The surface this binder covers is a largely hydrophobic stretch of beta strands, bordered by loops that carry lysines and acidic residues. It belongs to an enoyl-CoA hydratase/isomerase family protein from Endozoicomonadaceae, and the sequence may be just one domain. All structures and outcomes here are computational predictions, not experimental measurements.

Target: MSVLDIAKETGVTTAVLNNPPANVLTIDLINEVNQFLASVDRDPDTKVVIFKSANPLFFSAHFDLNLINGTPDGQAGCMAFSQMIKKLKQLKPLSIAIVDGCARGGGDEFVMACDLSFGTENAVFAQPEIGVNIPTGGQGGGGNTPVVWGAVKRCSLY

Starting minibinder, 83 residues: MEEYYIDIDLFLKQLPDGSYAIVDVNVRVVPVSDRPPPKPKRVDDPALSKLNFEIDIDRFEAVEFVIEDGQPKLKLTPRREFN

At the outset, binder I6 and V27 lie against the target's V48, while binder I8, L10, I22 and V25 gather around target F118. A long binder loop makes backbone hydrogen bonds to target D115, S117 and G119. Each step puts substitutions into the best binder so far, the parent sequence, and is compared with it.

The first step, N52S/V63I, is disfavored by the calculation. In the binder's loop, N52 rests on target G119 and shares a backbone hydrogen bond with it, whereas serine touches target A151 and bonds to its backbone instead. On the binder's third strand, V63 sits against target C155, but isoleucine only grazes C155 and Y158. Either change could be responsible.

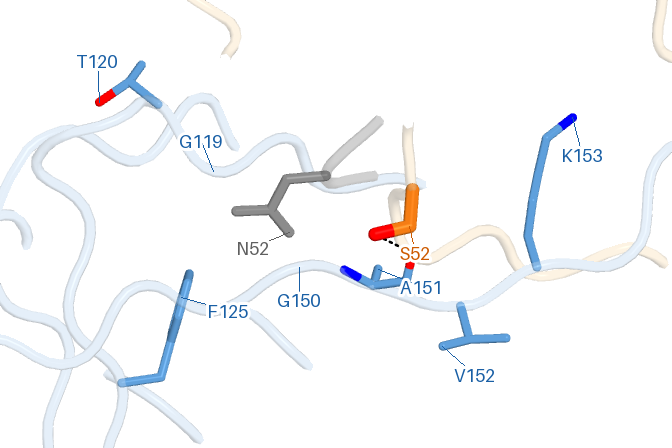
N52S near target G119, G150 and A151, with the old side chain gray, the new one orange and target residues blue. In every panel, a dashed line is a polar contact in that particular model; the text follows the consensus of the predictions, so the two can differ.

K13V/F65Y leaves computed binding about level. On the binder's first strand, K13 forms a salt bridge with target E121, while valine cannot form one and hardly reaches that residue. Binder F65 only brushes target L157, and tyrosine has no lasting contact. The pose shifts, but the salt bridge appears dispensable, and the parent stays.

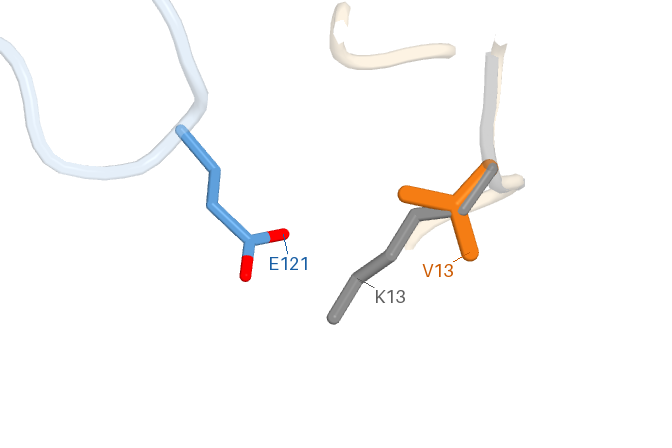
K13V beside target E121, with the old binder overlaid on the new pose.

With V27E/R42W, computed binding goes down sharply, and the complex can no longer be modelled with confidence. V27, on the binder's second strand, nestles among target V48, I50 and I96, while R42 is a loop residue with no stable target contact. Burying a carboxylate among those hydrocarbon side chains is the likelier problem, although the tryptophan cannot be cleared.

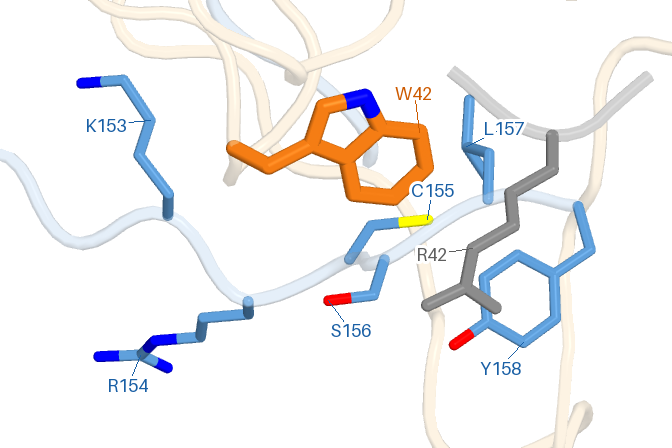
R42W near target K153 through Y158, with the variant overlaid on the earlier design's pose.

R59L is expected to enhance affinity greatly and becomes the parent sequence. In the binder's loop, arginine forms a salt bridge with target D115 and a hydrogen bond to the backbone of target K92. Leucine gives up both and only skims target L116 and V147.

The wider change is in the pose. Binder L76 comes onto target F118, and binder F82 onto L94 and D115, while binder N52 leaves G119 and F53 leaves F118. The gain plausibly comes from this reseating, which brings more of the binder's fourth strand into play, rather than from leucine's own contacts.

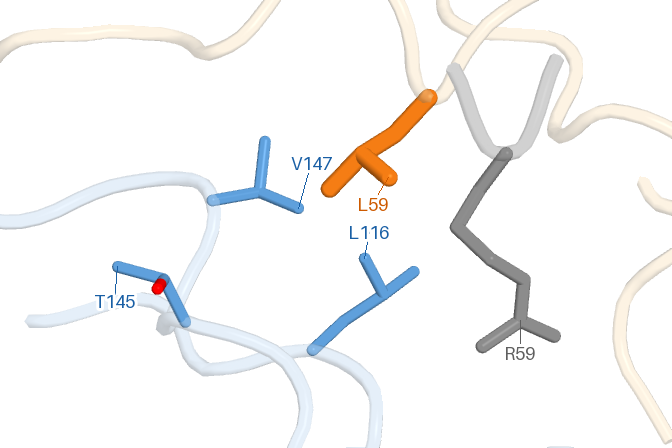
R59L near target L116, T145 and V147, with the old binder overlaid on the new pose.

Y4I makes no appreciable difference to predicted affinity and is not kept. Both residues, early in the binder's first strand, lie against target K47, though binder F82 loses touch with D115. Lysine has a long hydrocarbon stem, which an aliphatic neighbor can apparently cover about as well as a ring.

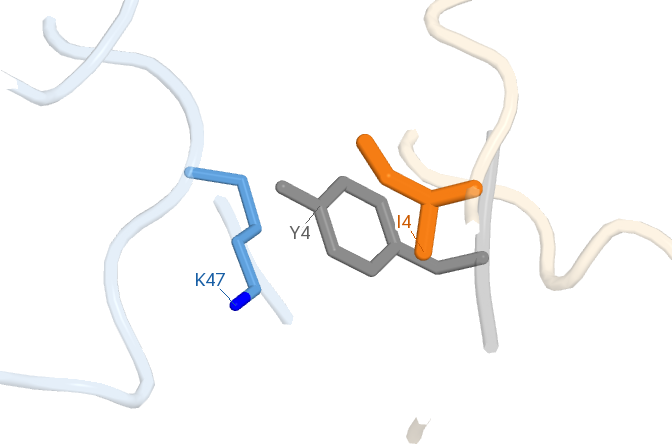
Y4I next to target K47.

The calculation disfavors N52I. In this parent, the loop asparagine only brushes target W149, G150 and A151, and isoleucine makes no consistent contact. The pose moves, taking binder P78 off target L94 and binder F82 off D115. So little is lost at position 52 itself that an indirect effect on the loop's shape seems plausible.

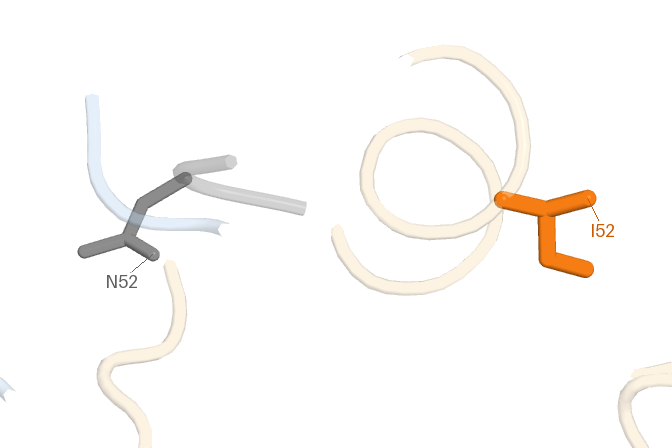
N52I with the old binder overlaid on the new pose and no target residue close enough to draw.

L59I/L76I is expected to reduce affinity substantially. Position 59 trades its light contact with target L116 and V147 for packing on D115. Position 76, on the fourth strand, leaves target F118 and just reaches L94 and L116. In the shifted pose, binder F60 picks up L94 and binder L74 picks up F118, but P78 and F82 lose their packing. Isoleucine branches nearer the backbone than leucine, which may spoil the fit at either site.

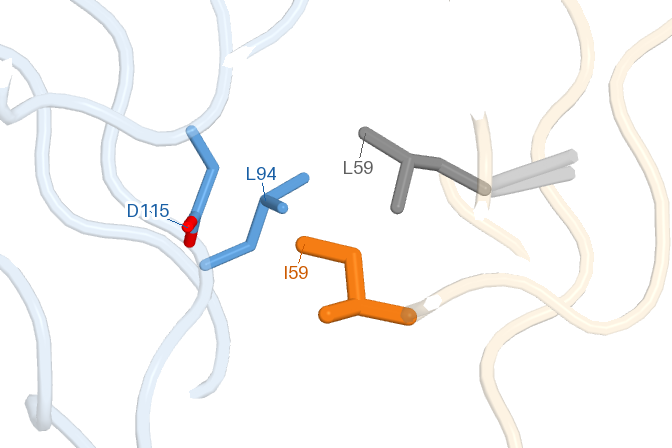
L59I near target L94 and D115, with the old binder overlaid on the new pose.

Computed binding drops steeply with I6L. Isoleucine on the binder's first strand spans target V48 and L94, while leucine holds only V48. The pose also changes, separating binder V27 from V48 and binder L76 from F118. This lone substitution preserves size and hydrophobicity, so shape is the likely issue, perhaps along with isoleucine's greater preference for strands.

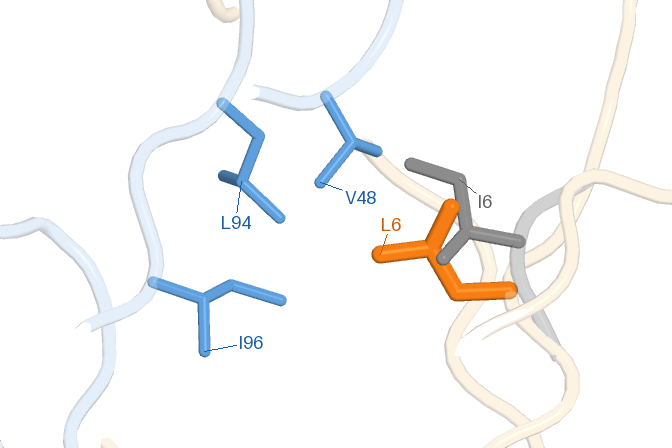
I6L among target V48, L94 and I96.

K13E/P78L is favored by the calculation and joins R59L in the parent sequence. Glutamate at 13 drops the salt bridge to target E121 and has no regular partner. On the fourth strand, proline's packing on target L94 gives way to leucine's light touch on L94 and L116. Binder V29 gains target V48, while binder F82 leaves L94 and D115. The contacts offer no clear explanation, though replacing proline restores a backbone NH and might let the strand settle better.

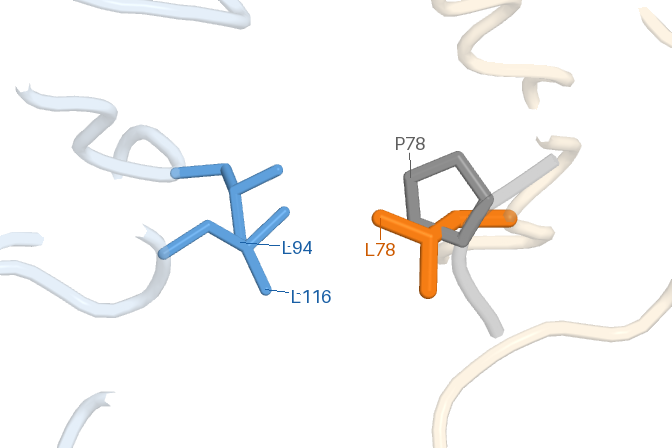
P78L near target L94 and L116.

The reversion E13K is neutral in the calculation, so the parent keeps its glutamate. The salt bridge with target E121 returns, and binder F53, I55 and L59 gain contacts with target K153, C155 and L157, respectively, all without a clear benefit. Exposed salt bridges often barely repay the cost of displacing water. Since either charge serves at 13, P78L probably accounts for the earlier gain.

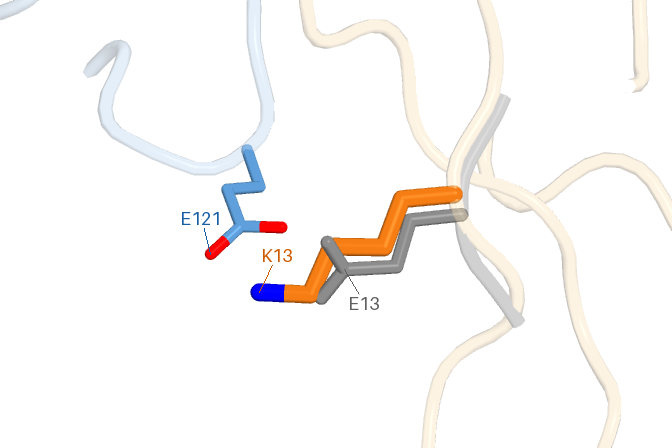
E13K beside target E121.

F11I/N52T leaves predicted affinity essentially where it is and is not adopted. Position 11, on the first strand, makes no sustained target contact with either side chain. Threonine at 52 loses asparagine's faint contact with target A151, and binder L59 gains target W149. Asparagine is therefore not indispensable here. Threonine is branched like isoleucine but smaller and polar, though the different parent and second substitution blur that comparison.

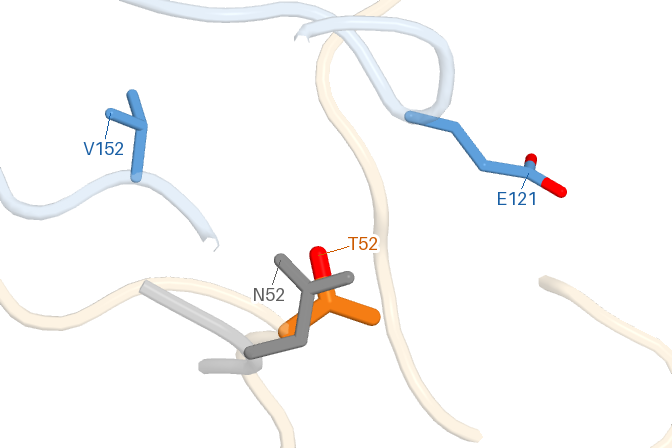
N52T near target E121 and V152.

L10F/A21M is strongly disfavored by the calculation. Both larger residues keep their partners, position 10 on the first strand against target F118 and position 21 on the second against target E121. Binder I22, however, loses F118. Extra bulk at one or both sites may crowd a neighbor off the ring.

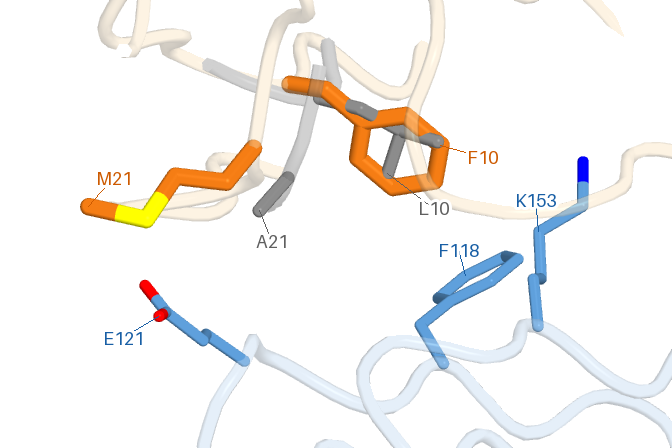
L10F/A21M near target F118, E121 and K153.

For E54P, computed binding is about the same, and the parent stands. The loop glutamate hardly touches target W149, whereas proline rests against it. Proline often stacks well on aromatic rings, but this added contact brings no evident advantage.

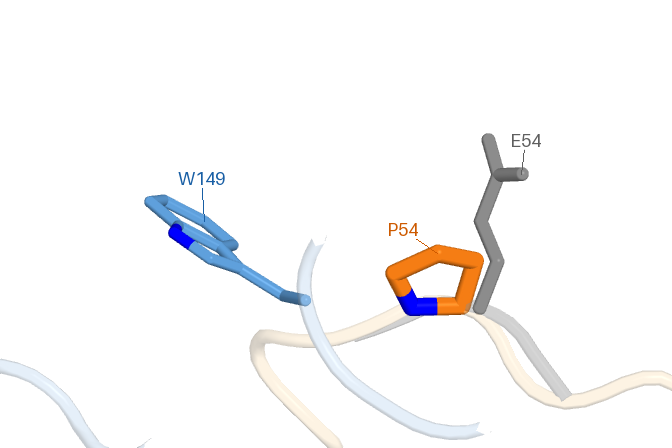
E54P beside target W149.

V29L/L78V has little effect on predicted affinity and is not carried forward. On the second strand, leucine at 29 keeps target G11 and K47 but loses V48. Valine at 78 keeps only a slight contact with target L116, no longer reaching L94. Both sites seem to allow some variation in aliphatic size, and the result fits the idea that removing proline matters more at 78 than installing leucine specifically.

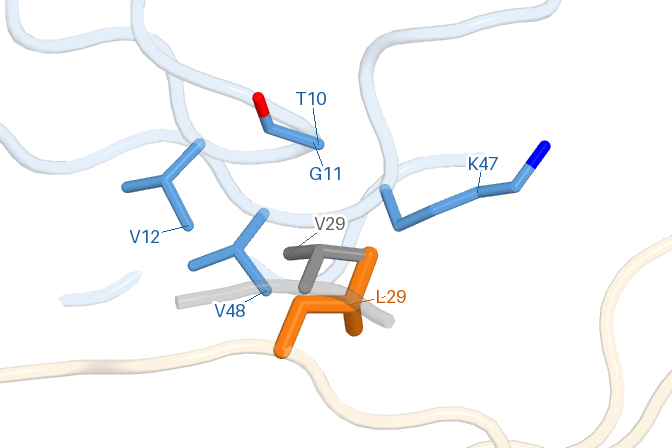
V29L near target G11, K47 and V48.

A21L/V25M sends computed binding down by a large margin. Both positions are on the binder's second strand. Leucine at 21 barely meets target E121, where alanine fits against it. Methionine at 25 retains target I98 and F118 and adds I96, but the pose shifts, binder V27 loses I96 and binder I8 loses F118. Methionine may be taking its neighbors' space. Both steps that enlarge A21 fare badly too, though neither tests it alone.

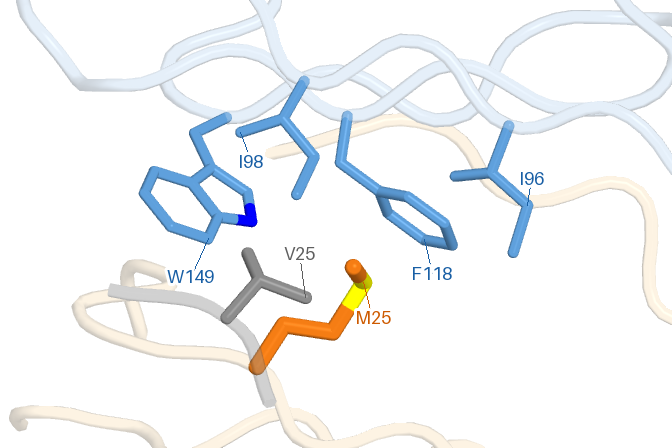
V25M among target I96, I98, F118 and W149.

P46E/E54S is neither favored nor disfavored, so the parent is unchanged. Position 46, in the binder's helix, stays clear of the target with either residue, and serine at 54 gives up a marginal contact with target W149. Together with E54P, this suggests that the side chain at 54 matters little.

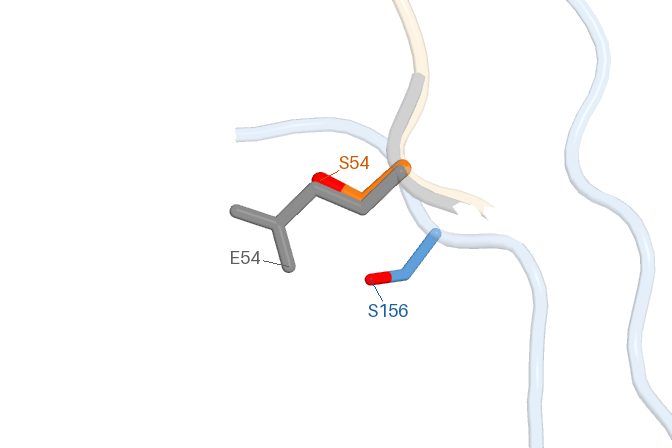
E54S near target S156.

The best design overall carries K13E/R59L/P78L. It has a confidently modelled interface and is expected to bind much better than the starting minibinder.

Final sequence: MEEYYIDIDLFLEQLPDGSYAIVDVNVRVVPVSDRPPPKPKRVDDPALSKLNFEIDIDLFEAVEFVIEDGQPKLKLTLRREFN

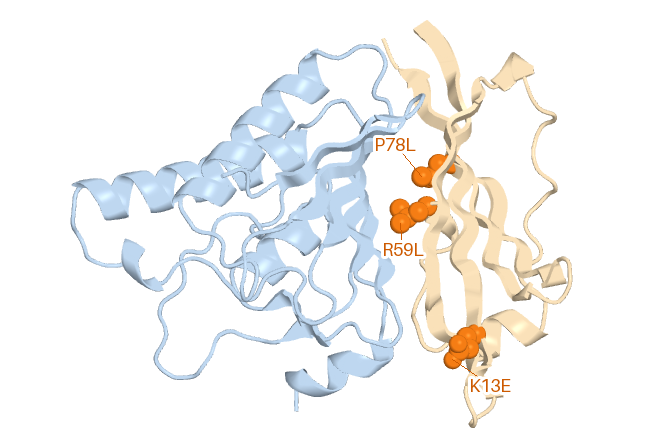
The final complex, target pale blue and binder pale orange, with side chains that differ from the start as orange spheres.

For this target, the predictions favor closely fitted hydrophobic side chains across its strands. Binder I6 and V27 cover the patch formed by target V48, I50, L94 and I96, while binder I8, L10, I22, V25 and L76 surround target F118, with V25 also reaching I98. The calculation prefers isoleucine to leucine at 6, leucine to arginine at 59, and probably an aliphatic residue to proline at 78.

Around the rim, binder Y4, V29 and F82 lie against target K47, F53 against W149, F60 against L116, and L15 and A21 against E121. Binder I22 shares a backbone hydrogen bond with E121, and binder R80 bonds to the backbone of target K92. Positions 4, 11, 13, 29, 46 and 54 tolerate the alternatives tried, and the favored design has no salt bridge to target D115 or E121.

The predictions argue against I6L and N52I directly. From paired substitutions, they also caution against a charge at 27, extra bulk at 10, 21 or 25, and isoleucine at 59 or 76. On this surface, a side chain seems most useful when it fits without displacing its neighbors.